# Mutating a nanobody against the thioester hydrolase YbgC

The target was the acyl-CoA thioester hydrolase YbgC from Planctomycetota: MSTEHFPQNVTVDSNTTQIVPRYVETDQGGVVHHTVYPIYFEVGRTELLRDNGLAYSELEKAGVFFVVSDMTVKYRRPAFYDEKLLLITTCTKTTNARVEHHYELKRAETGVTLAEGTTTLACIDKQGKVCRMPEFMFPED

The starting binder was a 115-residue nanobody: QLQLVESGGGLVQAGGSMRLSCAASRNVEGMIVGWHRQAPGKQRELVAKIGSRRANYADSVKGRFTISRDNTKNTVYLQMNSLKVEDTAVYYCAASYLFRRGSYWGQGTQVTVSS

Folding the sequences together gives this model.
Amino acid sequence: MSTEHFPQNVTVDSNTTQIVPRYVETDQGGVVHHTVYPIYFEVGRTELLRDNGLAYSELEKAGVFFVVSDMTVKYRRPAFYDEKLLLITTCTKTTNARVEHHYELKRAETGVTLAEGTTTLACIDKQGKVCRMPEFMFPED
Amino acid sequence: QLQLVESGGGLVQAGGSMRLSCAASRNVEGMIVGWHRQAPGKQRELVAKIGSRRANYADSVKGRFTISRDNTKNTVYLQMNSLKVEDTAVYYCAASYLFRRGSYWGQGTQVTVSS
Repeated sequence: MSTEHFPQNVTVDSNTTQIVPRYVETDQGGVVHHTVYPIYFEVGRTELLRDNGLAYSELEKAGVFFVVSDMTVKYRRPAFYDEKLLLITTCTKTTNARVEHHYELKRAETGVTLAEGTTTLACIDKQGKVCRMPEFMFPED
Repeated sequence: QLQLVESGGGLVQAGGSMRLSCAASRNVEGMIVGWHRQAPGKQRELVAKIGSRRANYADSVKGRFTISRDNTKNTVYLQMNSLKVEDTAVYYCAASYLFRRGSYWGQGTQVTVSS
């Protein structure tokens, strides 16, 4: 039986996560500090992985480690303490050694985009060098 | 190639139980494996999926269905309890690698729940 093309996949490439900024994440005036957004991004990609039935901690126990090699953040509008935000996280590209994500942070009440960003995760070996994902996760053709 | 073969379908009374099996032609340990279903005239929908040990379920089946995997037998199971007429569908086994594009699908097995 050959592989058939269907519109549905077992995996999902995108997830929406609710974020409510806490006081510690804000500076004067209750505005989310610019350095906090990477933490929100990590929450988003962690939840996306969970939506696919995995966790980074499980991958690590199987010897698969990722580090952020690249990150961008574009700040459009302030986010505020105690308001409901929606973070849309999308896995945009994968290779045998890297995973890229895009992030869009919106004010839930209005749908207005507050920030966007990207990350690249690189698979690393025990020496901290970029390596291929193991065969069982990313078989060669 | 990976081949997936479903079995265990058939006719069952509402309120009954049934277990579907999906036999893989090789080791699927690094894959996300799941069950989709398609009722007559409906879109195919995800029912359940499982990664290494975490499972996710459609809201309509939570608490009634359980997905599990036995990597030593290259087999994934769907235990279906408290079946309802609306669970009637063709059930498809599917597998994908998380980070590599492409999905493998079985031929499907019919589940018919009678009132």

Residues are numbered sequentially along each chain, not by an antibody scheme. All structures and outcomes here are computed predictions, untested by experiment.

## The site

The nanobody lay across the target's N-terminal loop (F6 to V12), a stretch of helix and loop from L49 to A62, and the C-terminal tail (M133 to D141). Its CDR3 loop placed F99 in a largely hydrophobic pocket lined by target F66, T94, V99, M133, M137 and F138. CDR1 reached target V10, T11 and L54, while CDR2 made polar contacts around target N52 and E58.

Each step mutated the best design so far, called the parent.

## Step 1: G30N

With G30N, predicted binding came out weaker than for the parent. The CDR1 glycine had only grazed target F136, and asparagine packed against it. However, binder I32 lost target L54, and binder F99 traded its backbone hydrogen bond with target T94 for one with M137. A polar amide may have been a poor match for this greasy patch.

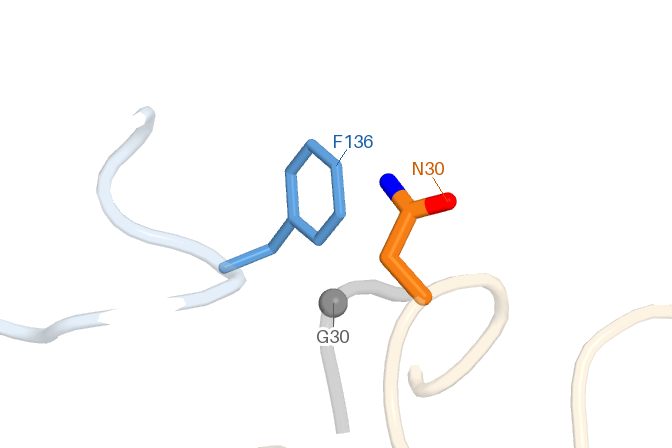
G30N beside target F136, with the old side chain in gray, the new one in orange and the target in blue. Here and below, any dashes link polar atoms that lie close in one sampled model; the text follows the consensus of the predictions, so the two can differ.

## Step 2: G51E

When G51E was introduced, predicted binding was greatly weakened. The glycine, in CDR2, had brushed target N52, G53 and L54, and the variant could not be placed reliably on the target. There was probably too little room for a long, charged side chain so close to the target's backbone.

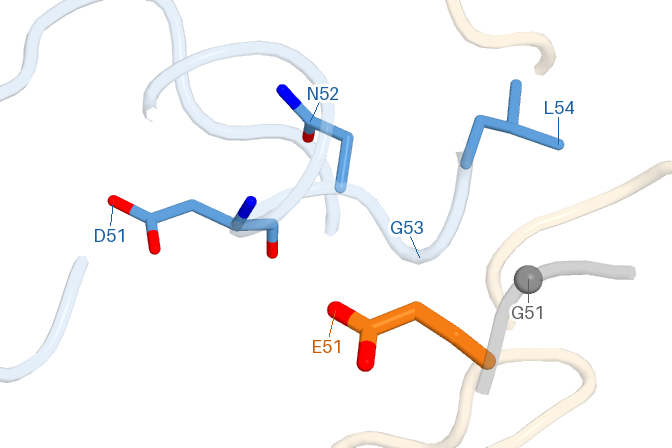
G51E with target D51, N52, G53 and L54.

## Step 3: K49L+Y97K+S103Y

Modelled binding suffered badly under K49L+Y97K+S103Y. In the parent, K49 had hydrogen-bonded to target N52 and to the backbone of V10 and D51, which a leucine side chain cannot do. Binder Y97 had rested on target M137 and P139, and binder S103 had hydrogen-bonded to target N9. No dependable complex emerged, and the blame could not be divided.

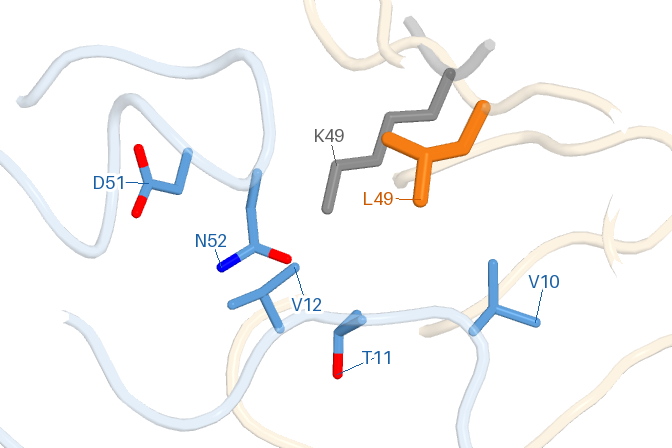
K49L with target V10, T11, V12, D51 and N52.

## Step 4: I32H+S52Y+R54E+S103I

After I32H+S52Y+R54E+S103I, the binder was expected to hold far more loosely. Its position on the target became uncertain, leaving only the old contacts as clues. Binder I32 had nestled against target V10, T11 and L54, while binder S52 and R54 had engaged target E58 through a hydrogen bond and a salt bridge. Reversing the charge beside E58 was one plausible cost among several.

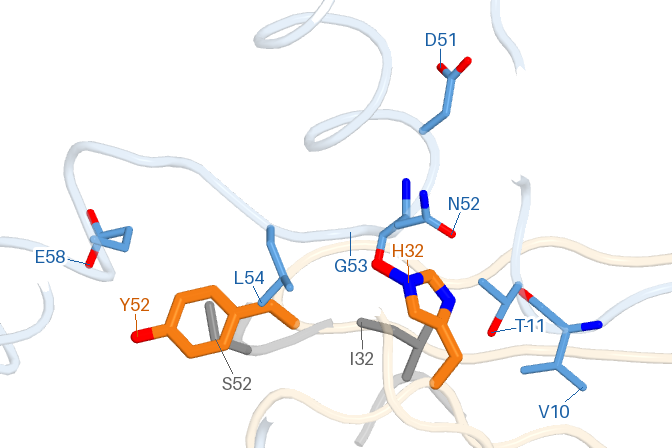
I32H and S52Y with target V10, T11, D51 to L54, and E58.

## Step 5: F99W

F99W brought an increase in predicted binding. Tryptophan touched the same target residues as phenylalanine (F66, T94, V99, M133, M137 and F138) and kept the backbone hydrogen bond to T94. The contacts alone therefore did not explain the gain, though the larger ring may have filled the hydrophobic pocket more completely. This variant became the parent.

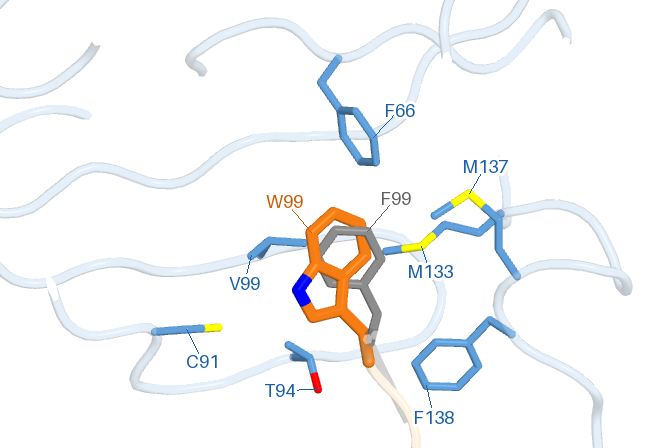
F99W among target F66, C91, T94, V99, M133, M137 and F138.

## Step 6: E29Y+S96A+S103M

Set against the parent, E29Y+S96A+S103M was predicted to bind better. In CDR1, Y29 packed on target F136, which glutamate had only skimmed. In CDR3, M103 exchanged a hydrogen bond to target N9 for packing on N9 and V10, while binder A96 stayed as marginal as the serine had been. Binder H36 lost target V10, and binder N56 lost its bond to target G53.

The added nonpolar contact probably outweighed those losses, although no single mutation could be credited. All three were carried forward.

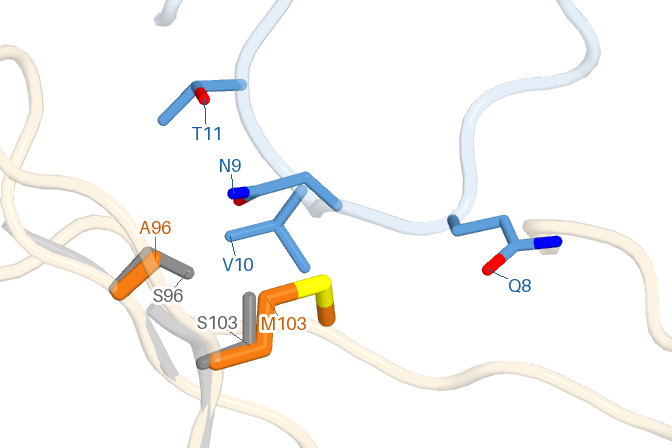
S103M and S96A with target Q8, N9, V10 and T11.

## Step 7: I32N

With I32N, computed binding came out far weaker than for the parent. Isoleucine had packed on target V10, T11 and L54. Asparagine instead packed against and hydrogen-bonded to target V10 and N52, the whole binder shifted, and binder S52 lost its bond to target E58. The new hydrogen bonds apparently could not replace a hydrophobic side chain bridging two segments of the target.

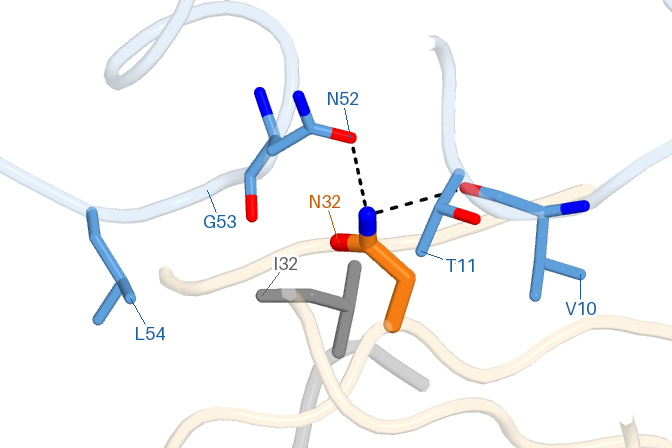
I32N with target V10, T11, N52, G53 and L54.

## Step 8: I32H+W99H+G102D

Introducing I32H+W99H+G102D sharply weakened predicted binding, and no trustworthy bound arrangement was found. Histidine replaced both the binder's bridging isoleucine and its pocket-filling tryptophan, probably making both positions too polar. Binder G102 had made no lasting target contact, so the aspartate's part was unclear.

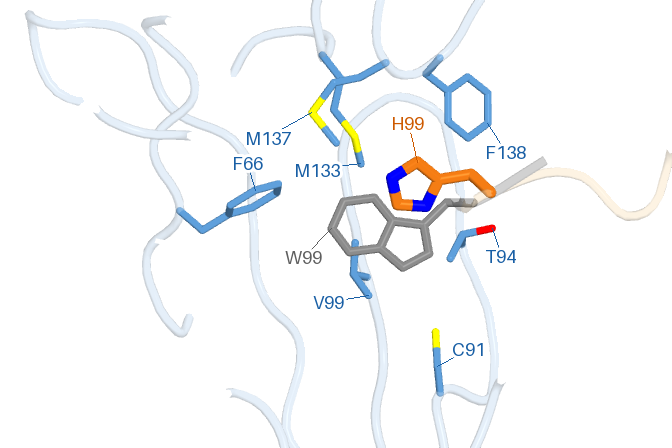
W99H laid onto the parent's pose, with target F66, C91, T94, V99, M133, M137 and F138.

## Step 9: G30L+G34Y+R54K+N56R

Under G30L+G34Y+R54K+N56R, modelled binding suffered heavily. New contacts did form: binder L30 with target L59 and F136, binder Y34 with target V10, and a salt bridge from binder R56 to target D51. But binder K54 lacked the arginine's salt bridge to target E58, binder I32 came off target V10 and L54, and binder Y29 left target F136. The bulky Y34 may have crowded I32 out, though it was never tried alone.

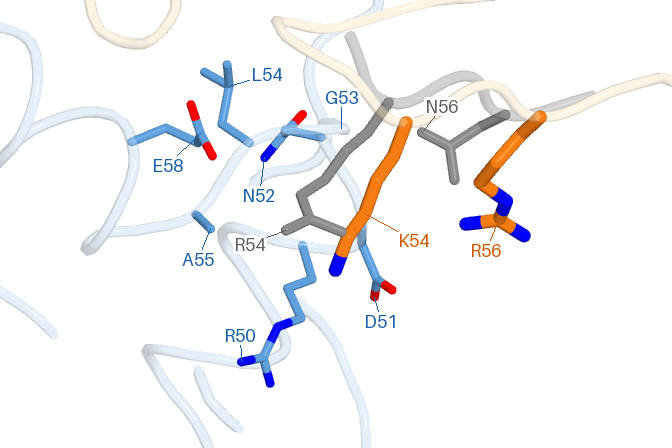
R54K and N56R with target R50 to A55 and E58.

## Step 10: N56T

After N56T, the binder was predicted to bind about as before. The CDR2 asparagine had been only loosely in touch with target R50, D51 and G53, and threonine made no consistent contact. There seemed to be little to lose here, and the parent was kept.

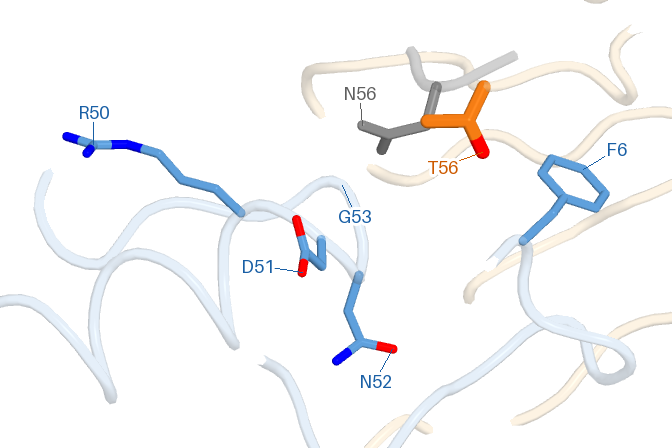
N56T with target F6 and R50 to G53.

## Step 11: G30L+V33L+N56T+R101P

G30L+V33L+N56T+R101P produced a rise in predicted binding. Binder L30 settled on target L59, F136 and M137, and binder T56 now met target F6. Neither L33 nor P101 of the binder made steady contact. Elsewhere, binder Y29 gained target A62 and binder L98 gained target L49, while binder R54 lost its salt bridge to target E58 and binder W99 lost target F138.

Leucine covering a hydrophobic patch was an attractive explanation, but it had also been present in step 9, and the other mutations could have reshaped the loops. All four passed into the new parent.

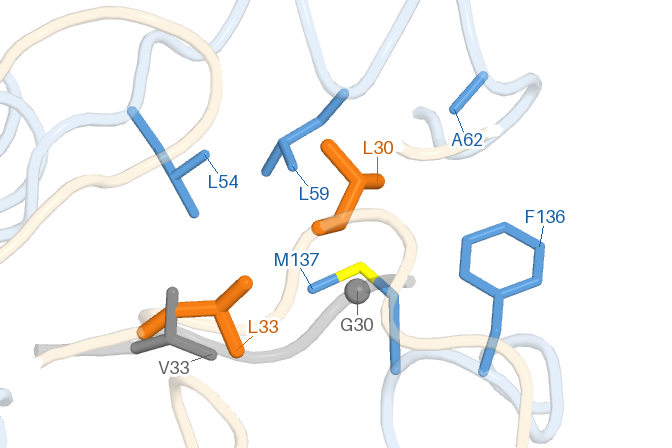
G30L and V33L with target L54, L59, A62, F136 and M137.

## Step 12: V28I+Y29E+L30F+M103S

Compared with the parent, V28I+Y29E+L30F+M103S was predicted to bind worse. Binder E29 gave up the tyrosine's packing on target A62 and F136, and binder S103 only brushed target N9 and V10, where methionine had packed. Binder F30 still covered target L59 and F136, adding E58 and A62 but dropping M137. Binder position 28 stayed off the interface. Undoing much of step 6 was a likely cost.

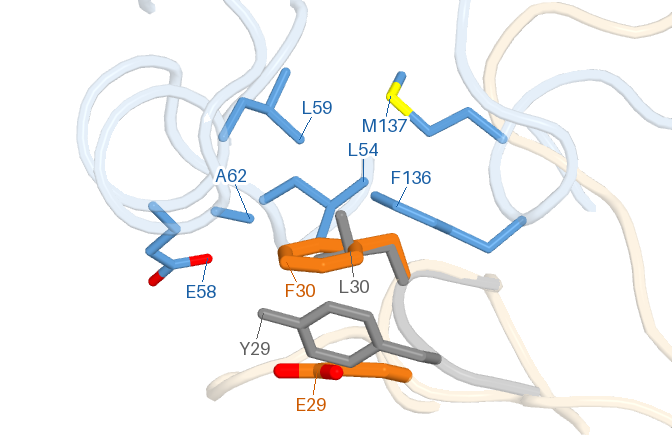
L30F and Y29E with target L54, E58, L59, A62, F136 and M137.

## Step 13: Y29D+L30V+S52R

With Y29D+L30V+S52R, predicted binding came out much weaker. Binder D29 found no stable partner, and the shorter V30 kept target F136 but no longer reached L59 or M137. Binder R52 retained the backbone bond to target G53 and packed on L54 and E58, without the serine's hydrogen bond to E58. Thinner hydrophobic cover from CDR1 probably contributed.

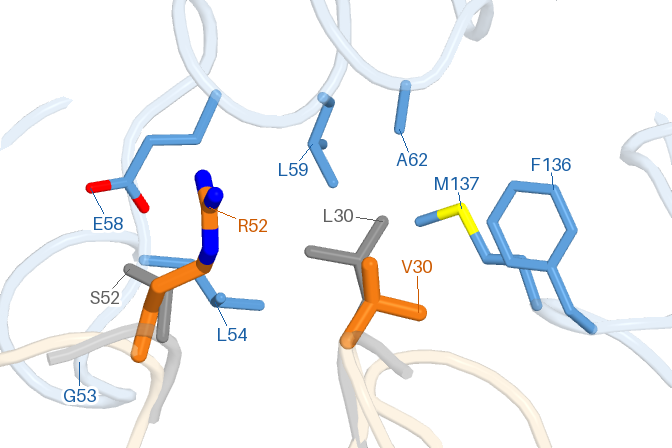
L30V and S52R with target G53, L54, E58, L59, A62, F136 and M137.

## Step 14: V28I+L30N+W99F+M103S

When V28I+L30N+W99F+M103S went into the parent, computed binding was severely weakened, leaving no convincing model of the complex. Binder L30, W99 and M103 had packed on the target's F136 patch, pocket and N-terminal loop, respectively. Phenylalanine had fitted the pocket in the starting design, so the collapse more likely reflected several losses together.

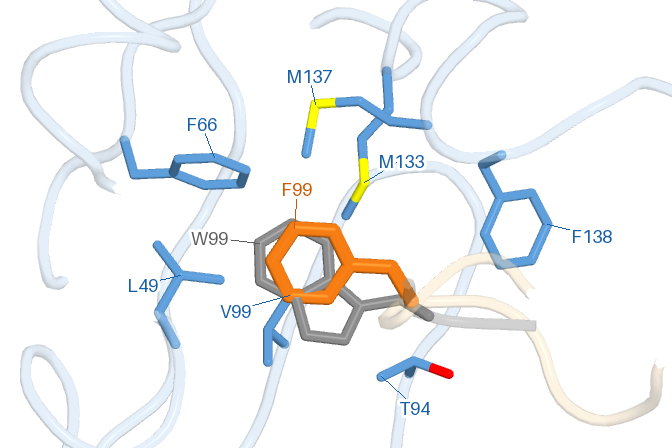
W99F with target L49, F66, T94, V99, M133, M137 and F138.

## Step 15: Y29E+Y97G+M103S

Modelled binding suffered greatly with Y29E+Y97G+M103S. Binder Y97 had lain across target F136, M137 and P139, which glycine scarcely reached, and the packing from binder positions 29 and 103 disappeared again. Binder M31 moved onto target F136 and P139, and binder R26 formed a salt bridge with target E135, but these apparently could not make up for the missing side chains.

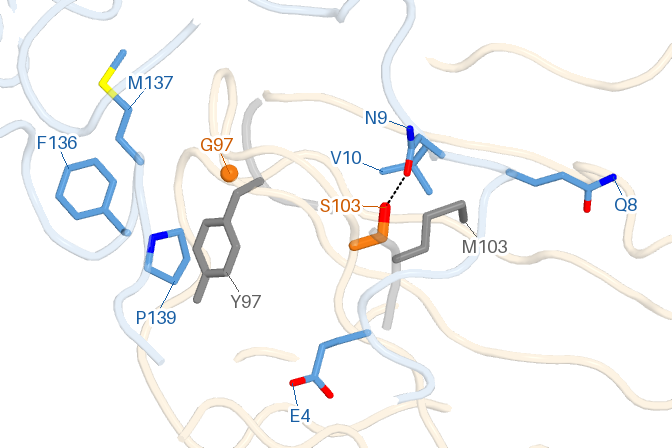
Y97G and M103S with target E4, Q8, N9, V10, F136, M137 and P139.

## Step 16: Y97G+W99F+M103S

After Y97G+W99F+M103S, the binder was expected to grip much more loosely. Binder F99 kept the tryptophan's pocket contacts, but G97 and S103 made only glancing contact with the target's tail and N-terminal loop. Binder Y29 was unchanged this time, so trimming CDR3 alone sufficed for a large predicted loss, although each mutation's share remained unknown.

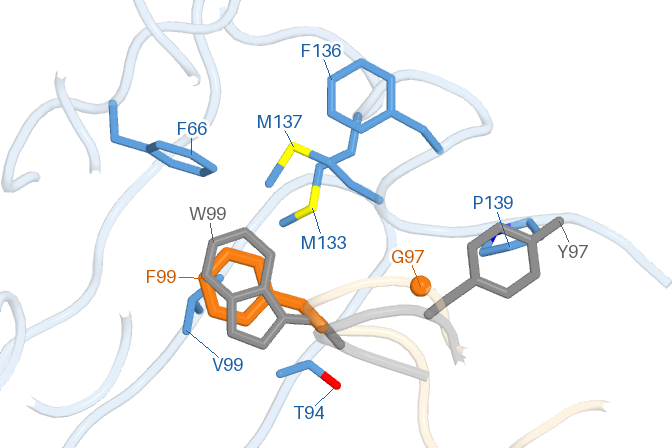
W99F and Y97G with target F66, T94, V99, M133, F136, M137 and P139.

## Step 17: I32F+R54E+L98Y

I32F+R54E+L98Y caused a steep decrease in predicted binding, and the variant had no well-defined placement. Binder I32 and L98 had both packed on target N52 and L54, so aromatic rings may have overfilled a shared space. Binder R54 had by now packed only on target G53, but a glutamate there could also have been repelled by nearby target E58.

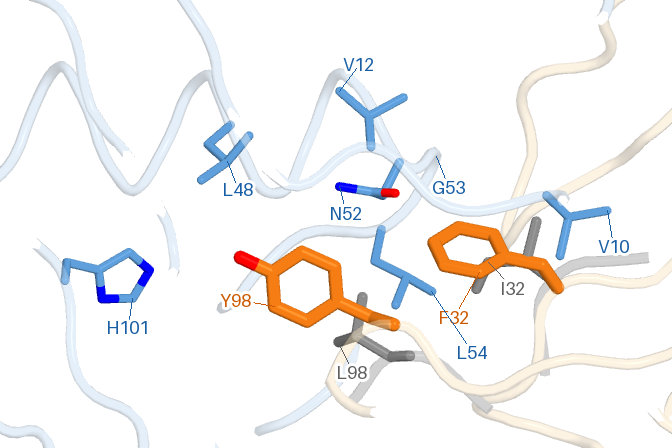
L98Y and I32F with target V10, V12, L48, N52, G53, L54 and H101.

## The final design

The best design was the one from step 11: QLQLVESGGGLVQAGGSMRLSCAASRNVYLMILGWHRQAPGKQRELVAKIGSRRATYADSVKGRFTISRDNTKNTVYLQMNSLKVEDTAVYYCAAAYLWRPGMYWGQGTQVTVSS

It carried E29Y+G30L+V33L+N56T+S96A+F99W+R101P+S103M and was predicted to bind far better than the starting nanobody, with a confidently modelled interface.

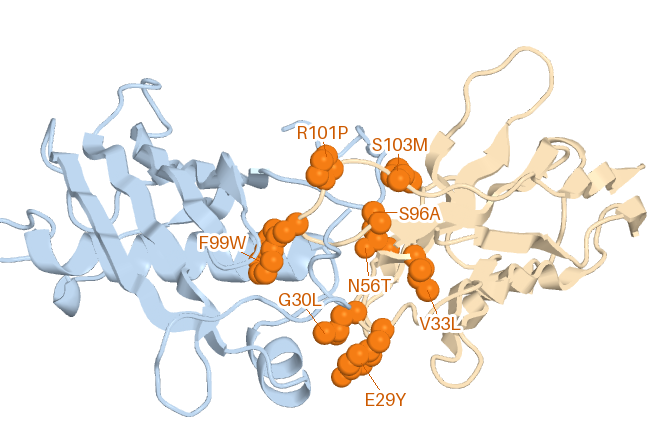
The final complex, with the target in pale blue, the binder in pale orange and the side chains that differ from the start as orange spheres.

## What this target wants from a binder

The predictions favored broad hydrophobic contact. The clearest evidence came from single mutations: tryptophan beat phenylalanine at binder position 99, in the pocket around target F66 and M133, and isoleucine far outdid asparagine at binder position 32, between target V10 and L54.

Combined mutations suggested, less directly, that the patch around target F136 was best covered by aromatic side chains at binder positions 29 and 97 and a leucine at 30. They also pointed to binder M103 against target N9 and V10, and binder L98 against target L49 and L54. Hydrogen bonds from binder K49, S52 and R100 framed this packing, though none was tested alone.

The predictions disfavored small or polar replacements at the packing positions, glutamate in place of binder G51, and combinations that put aromatic rings at binder positions 32 and 98 or an acid at 54. New hydrogen bonds and salt bridges did not rescue variants that lost hydrophobic contact. The favored designs kept their central packing and extended it at the edges.